Designing a nanobody against human KIAA0992

This site on human KIAA0992 offers an awkward mixture of chemistry. Across its strands and loops, a few greasy side chains lie among polar groups and flexible, glycine-rich backbone, so a binder must cover the former without stranding the latter. All structures and effects on binding described here come from computer prediction, and none from experiment.

Target sequence: GSSGSSGFRPHFLQAPGDLTVQEGKLCRMDCKVSGLPTPDLSWQLDGKPVRPDSAHKMLVRENGVHSLIIEPVTSRDAGIYTCIATNRAGQNSFSLELVVAAKESGPSSG

Starting nanobody: QVQLVESGGGLVQAGDSLRLSCAASGRTSSIADLGWFRQAPGKERERVASIRSTDGITDYADSVKGRFTISRDNAKRTLYLQMNTLKPEDTAVYYCAALDEDYTLYWGQGTQVTVSS

Backbone model:
Amino acid sequence: GSSGSSGFRPHFLQAPGDLTVQEGKLCRMDCKVSGLPTPDLSWQLDGKPVRPDSAHKMLVRENGVHSLIIEPVTSRDAGIYTCIATNRAGQNSFSLELVVAAKESGPSSG
Amino acid sequence: QVQLVESGGGLVQAGDSLRLSCAASGRTSSIADLGWFRQAPGKERERVASIRSTDGITDYADSVKGRFTISRDNAKRTLYLQMNTLKPEDTAVYYCAALDEDYTLYWGQGTQVTVSS
């Protein structure tokens, strides 16, 4: 549809690629977005909204920088993440896959 | 820290073409989006066209699609608006605008376009 009368639709200036993180560790997804009015961002995992809680934190920082921080990562966190930026002039998104590697017992096998 | 200067406006007849220019100076490397806006007497300012700095993707208001073309010359740091098949309803002051990565919005002084029937 048509854009609003006085805006720039969102676009991602920086976006993370696919990630592999060990279970129990920290995962950080940083992006930078432009647009006017300042876009609102939301995050989805496999099409379902990511709910903020003690292990899933969404930070809004200066100059369009946004983060999703997951600590500790569990196997339930694996999948396709989509970040959707929206303002009245339009929307844009990116996606990435998070692979959660099993917790290793260390190099005792070598 | 970005300065924008428009030129190319004037009085033309319906059906004519005009090309507007916008010279950018200052710290232009941080610009994320460039665009043309217009404001007719008694109306709110509206977006006409925009172009993204990173990939050059363009966006147009429905009222100008197929008639207007936004483009840029990065070497000259100049934004253009080619306006073909002008109509009296295109009469407005046309403004160049730039949005930087820190969400600062810069405007030019505007250039008048008047289309007579």
């Amino acid at each position: 549809g048509s854009s609003g009368s006085s805006g720039f639709r969102p676009h991602f200036l920086q976006a993370p690629g696919d990630l592999t993180v060990q279970e129990g560790k920290l995962c950080r997804m940083d992006c930078k977005v432009s647009g006017l009015p300042t876009p609102d961002l939301s995050w989805q995992l496999d099409g379902k909204p990511v709910r903020p809680d003690s292990a899933h934190k969404m930070l809004v920082r200066e100059n369009g920088v946004h983060s999703l921080i997951i600590e500790p990562v569990t196997s339930r966190d694996a999948g396709i993440y989509t970040c959707i930026a929206t303002n009245r002039a339009g929307q844009n998104s990116f996606s990435l896959e998070l692979v959660v590697a099993a917790k290793e017992s260390g190099p005792s096998s070598g | 820290q970005v300065q924008l200067v428009e030129s190319g406006g004037g009085l033309v007849q319906a059906g004519d073409s005009l090309r507007l220019s916008c010279a950018a100076s200052g710290r232009t490397s941080s610009i994320a989006d460039l665009g043309w806006f217009r404001q007719a007497p008694g109306k709110e300012r509206e977006r006409v066209a925009s172009i993204r700095s990173t990939d050059g993707i363009t966006d147009y208001a429905d009222s100008v699609k197929g008639r207007f073309t936004i483009s840029r010359d990065n070497a000259k740091r100049t934004l253009y608006l080619q306006m073909n098949t002008l109509k009296p309803e295109d009469t407005a002051v046309y403004y160049c605008a730039a949005l930087d990565e820190d969400y600062t919005l810069y405007w030019g002084q505007g250039t008048q376009v008047t289309v007579s029937s």

Numbering runs sequentially along each chain, without an antibody scheme. Changes are always in the nanobody, and each variant is compared with the working design, the best so far.

1. R52I + E101I outperforms the start in silico by a wide margin and becomes the working design. The starting nanobody cannot be placed reliably on the target. Now Ile52 in CDR2 rests against target His11, and Ile101 in CDR3 against target Asn63. Replacing charges with hydrocarbon probably makes these surfaces easier to bury, though neither change can be credited alone.

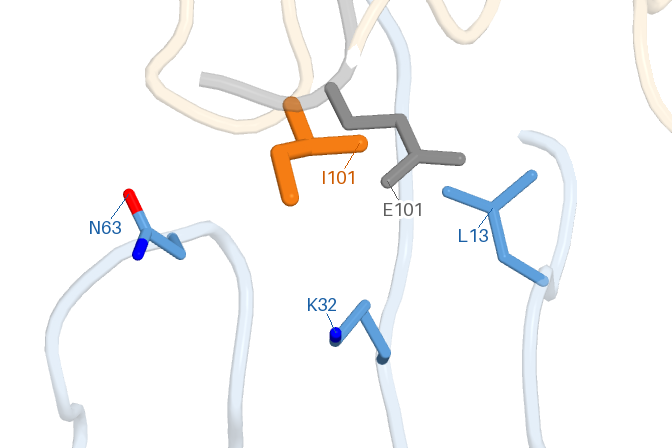
E101I beside target Leu13, Lys32 and Asn63, with the old side chain gray, the new one orange and target residues blue. In every panel, a dashed line is a polar contact in that particular model; a bond that most other predictions lack is treated as absent in the text.

2. With S53A, predicted binding is essentially unchanged, and serine stays. Neither side chain at this CDR2 position touches the target consistently, so the hydroxyl seems to matter little.

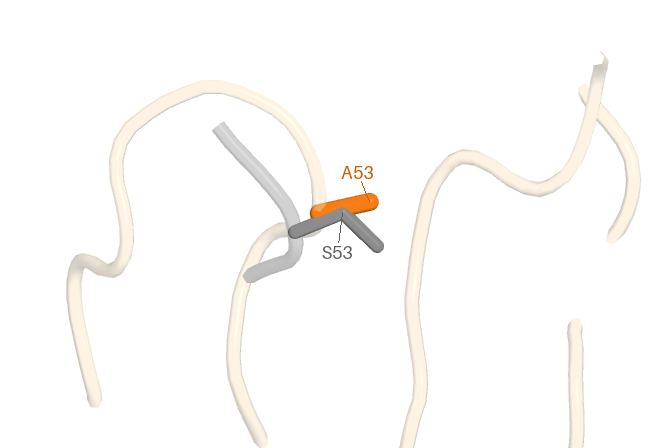
S53A, with no target residue close enough to draw.

3. G35Y scores far below the working design and is dropped. The nanobody's Gly35, in CDR1, only grazes target Phe8, and with tyrosine there the model finds no dependable binding mode. Glycine probably leaves room that a ring would block.

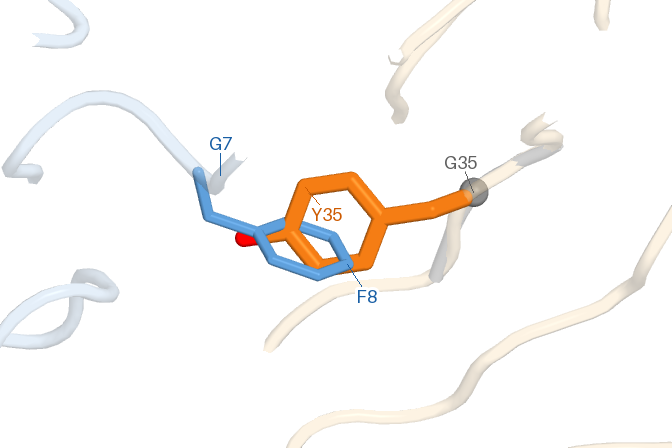
G35Y laid onto the earlier pose, with target Gly7 and Phe8.

4. A98L sharply reduces predicted binding and is discarded. Neither residue holds a target contact, yet the rest of CDR3 responds. Asp102 gains a hydrogen bond to target Asn63, while Ile101 leaves that residue and Tyr103 leaves target Ser34 and Gly35. The larger side chain may be reshaping the loop.

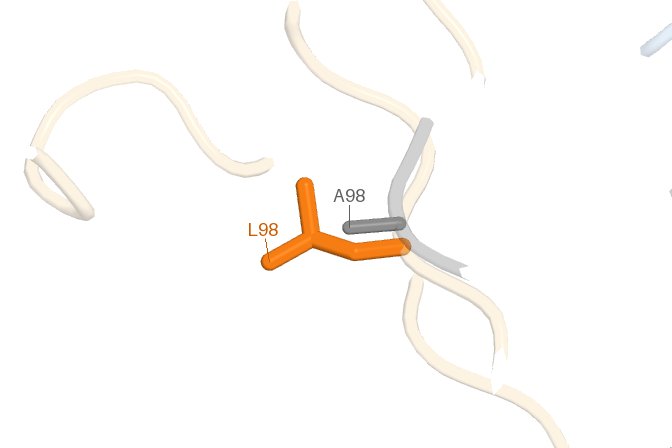
A98L, with no target residue near enough to show.

5. A97E underperforms badly in silico, so alanine remains. Ala97 in CDR3 lies at the edge of target Phe8, and the glutamate variant has no reliable placement. A larger, charged group is likely a poor neighbor for that nonpolar ring.

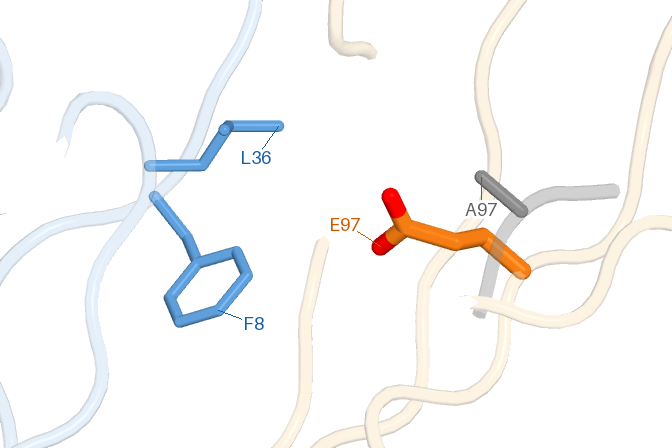
A97E near target Phe8 and Leu36.

6. L99W + L105M scores far lower and is set aside. In CDR3, Leu99 fits against target Phe8, Gly35 and Leu36, and Leu105 also meets Leu36. The variant no longer docks convincingly. Tryptophan may overfill this hydrophobic patch, but its effect cannot be separated from methionine's.

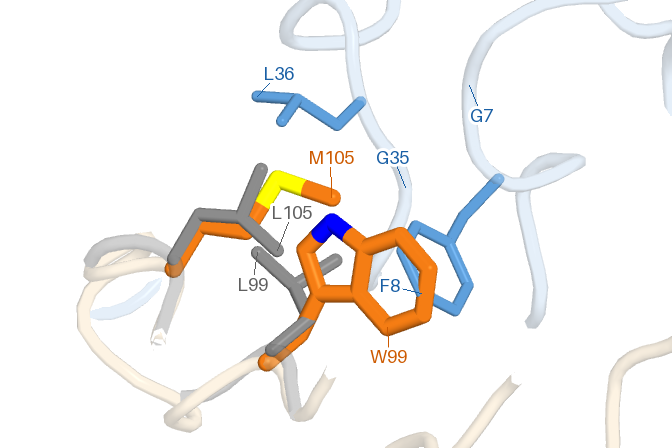
L99W + L105M laid onto the earlier pose, with target Gly7, Phe8, Gly35 and Leu36.

7. I52V + I57V improves predicted binding, and both changes are carried forward. In CDR2, Val52 keeps the contact with target His11, and Val57 sits firmly against it where isoleucine only brushed it. Shorter side chains may let the loop settle closer to the ring. The gain comes even though nanobody Asp59 loses its salt bridge to target Arg9.

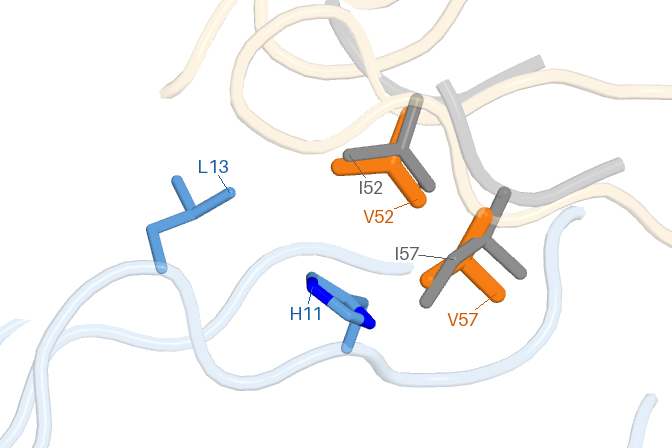
I52V + I57V beside target His11 and Leu13.

8. L34A + L105S scores about level with the working design and is not adopted. Position 34 in CDR1 skims target Phe8 either way, while Ser105 keeps little of leucine's contact with target Leu36. Framework Phe37 gains target Gly7, and Tyr103 loses target Gly35. These shifts may offset one another.

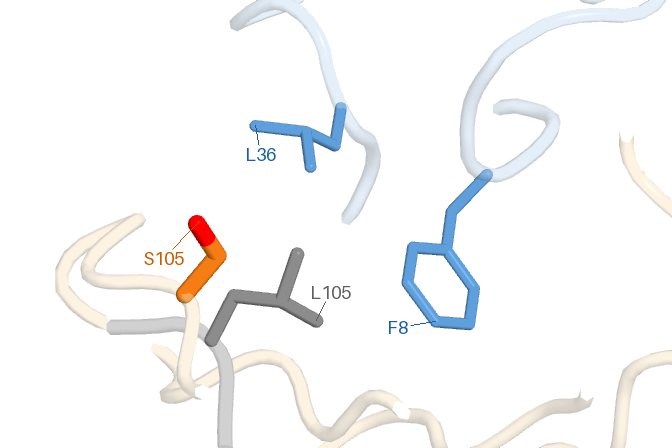
L105S near target Phe8 and Leu36.

9. Predicted binding is reduced by D33T + V52I, and neither is kept. Like the aspartate in CDR1, Thr33 lies against target Phe8 and hydrogen-bonds to target Ser34, and Ile52 still meets target His11. The visible loss is elsewhere, between nanobody Ile101 and Ser34. The contacts do not reveal which change is responsible.

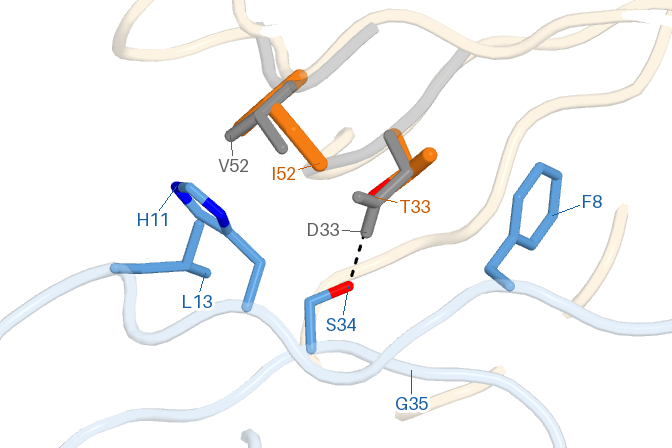
D33T + V52I among target Phe8, His11, Leu13, Ser34 and Gly35.

10. D55H + A97D falls far below the working design in silico and is rejected. No trustworthy complex emerges. The pair removes the CDR2 aspartate that hydrogen-bonds to target His11 and again puts an acid near target Phe8. The second change echoes A97E, so histidine's own cost is unknown.

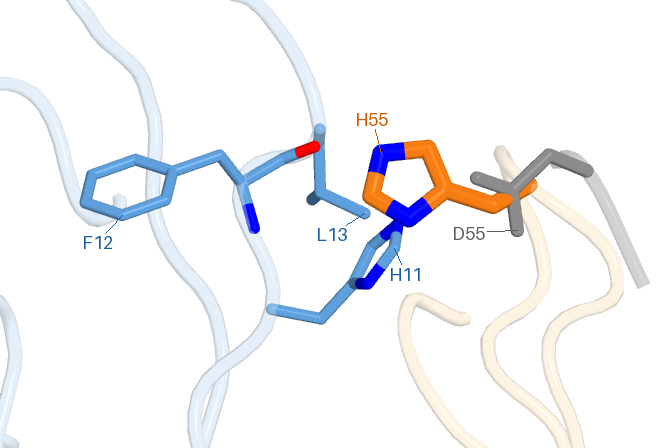
D55H laid onto the earlier pose, with target His11, Phe12 and Leu13.

11. A32K + L34G greatly reduces predicted binding and goes no further. In CDR1, Ala32 touches target Leu13 and Leu34 grazes target Phe8, whereas the variant's position is uncertain. Lysine may crowd Leu13, or glycine may loosen the nanobody's fold.

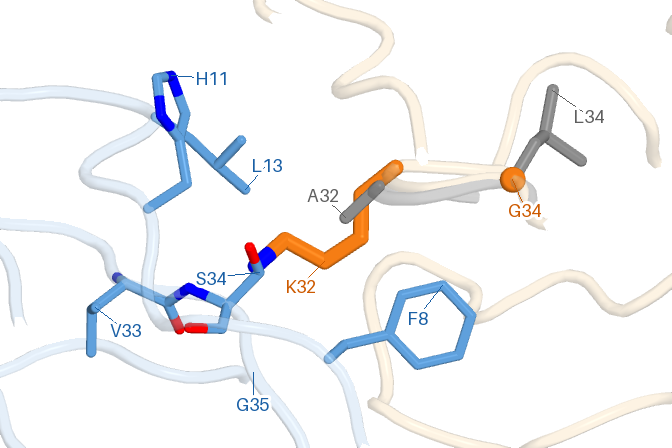
A32K + L34G laid onto the earlier pose, with target Phe8, His11, Leu13 and Val33 to Gly35.

12. D59N + I101H underperforms in silico and is dropped. Position 59 in CDR2 remains marginal to target Arg9. By now Ile101 spans target Leu13, Lys32, Ser34 and Asn63, but histidine packs against only Leu13 and hydrogen-bonds to the Lys32 backbone. Nanobody Asp33 gains a hydrogen bond to target His11, and Tyr103 trades target Gly35 for Asn63. The new polar contacts apparently do not repay the lost packing.

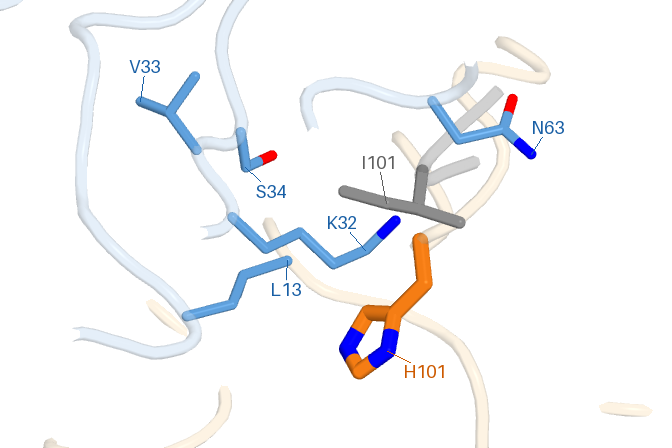
I101H beside target Leu13, Lys32, Val33, Ser34 and Asn63.

13. S50M + I101S scores far below the working design, which stays as it is. The model cannot settle on an arrangement. Methionine may be too long where Ser50 in CDR2 meets target Phe8, and serine too small to cover the surface under Ile101. Either could account for the drop.

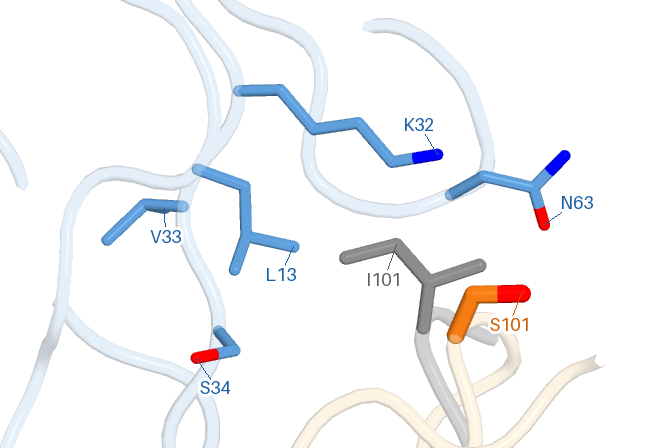
I101S beside target Leu13, Lys32, Val33, Ser34 and Asn63.

14. With V52Y + T54M, predicted binding drops steeply, and both are discarded. Val52 lies against target His11 and Thr54 just reaches target Leu13, but the variant lacks a credible docking position. Together the larger side chains probably crowd this face of CDR2.

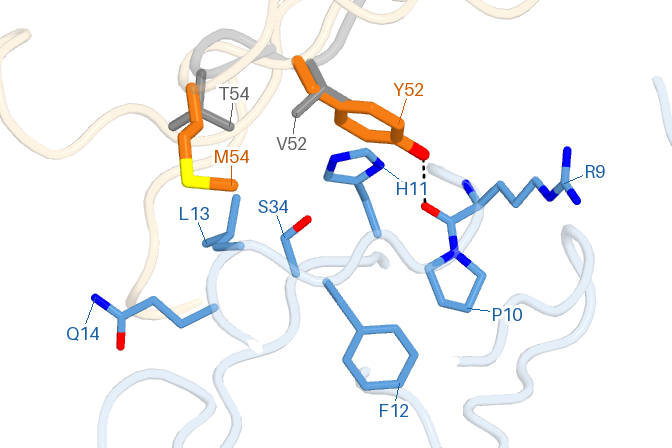
V52Y + T54M along target Arg9 to Gln14, with Ser34.

15. I101E + Y103Q scores lower and is not retained. Glu101, like histidine, keeps target Leu13 and hydrogen-bonds to the target Lys32 backbone. Tyr103 had bonded to the target Val33 backbone while covering Ser34, Gly35, Thr38, Pro39 and Gly64, whereas glutamine only bonds to the Gly35 backbone. Nanobody Leu99 also loses target Leu36. Elsewhere, nanobody Asp33, Phe37 and Asp59 pick up target His11, Gly7 and Arg9 respectively, but the lost CDR3 packing seems to count for more.

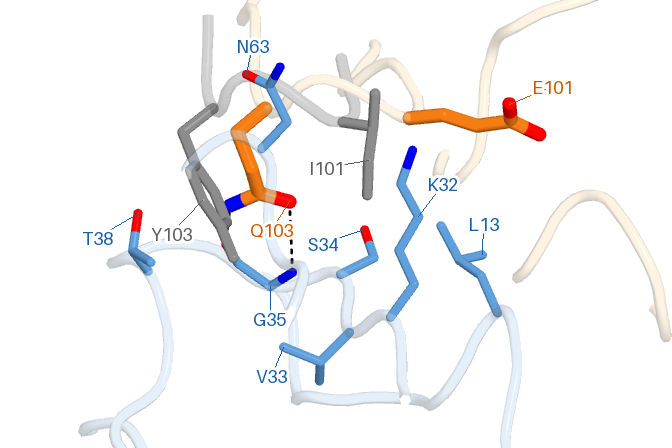
I101E + Y103Q among target Leu13, Lys32 to Gly35, Thr38 and Asn63.

16. L105P outperforms the working design in silico and is kept. Proline preserves the contact with target Leu36, while nanobody Phe37 gains target Gly7 and Ala32 loses target Leu13. The Phe37 contact has appeared before without a net gain, so it is an incomplete explanation. Proline may help by stiffening CDR3 while remaining nonpolar.

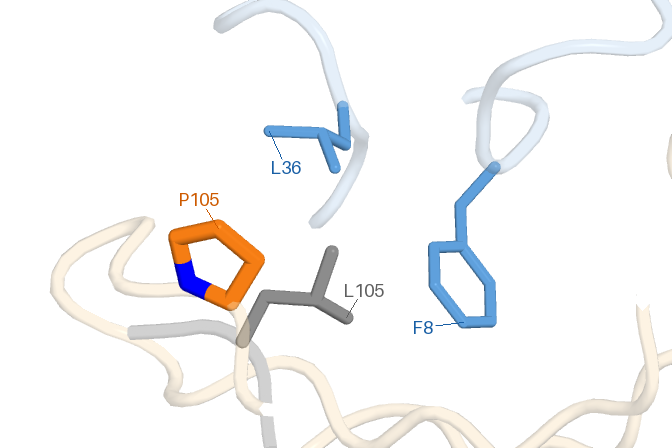
L105P near target Phe8 and Leu36.

The best design overall is variant 16, which carries R52V + I57V + E101I + L105P relative to the start. It scores far above the starting nanobody, and its interface is predicted with confidence.

Final nanobody: QVQLVESGGGLVQAGDSLRLSCAASGRTSSIADLGWFRQAPGKERERVASIVSTDGVTDYADSVKGRFTISRDNAKRTLYLQMNTLKPEDTAVYYCAALDIDYTPYWGQGTQVTVSS

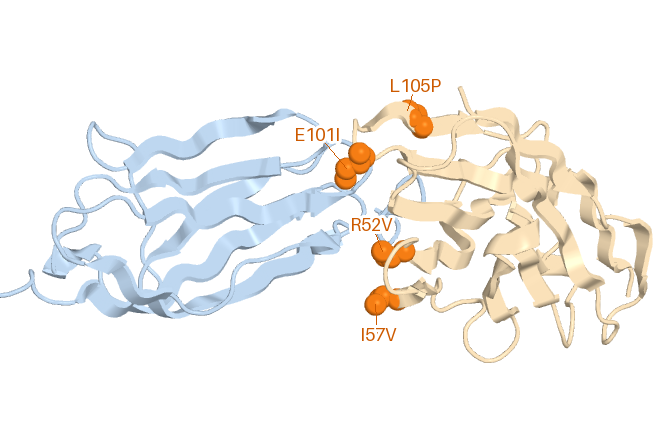
The final complex, with the target pale blue, the nanobody pale orange and side chains that differ from the start as orange spheres.

The predictions favor a binder that surrounds target Phe8 without crowding it. Nanobody Asp33, Phe37, Ser50, Ala97 and Leu99 enclose that ring, with Gly35 leaving space. Asp33 also hydrogen-bonds to target Ser34, and framework Arg47 bonds backbone to backbone with target Ser5. At target His11, the favored arrangement is compact valines at 52 and 57 with a hydrogen bond from Asp55.

In CDR3, the model prefers nonpolar coverage: Leu99 and Pro105 on target Leu36, a branched Ile101 across target Leu13, Lys32, Ser34, Asn63 and Gly64, and Tyr103 combining a broad ring with a hydrogen bond to the target Val33 backbone. The predictions argue against bulk at nanobody positions 35 and 98 and an acid at 97. Less firmly, since these were paired changes, they disfavor large residues at 50, 52 and 99 and polar ones at 101. Extra hydrogen bonds or salt bridges do not appear worth the loss of close packing.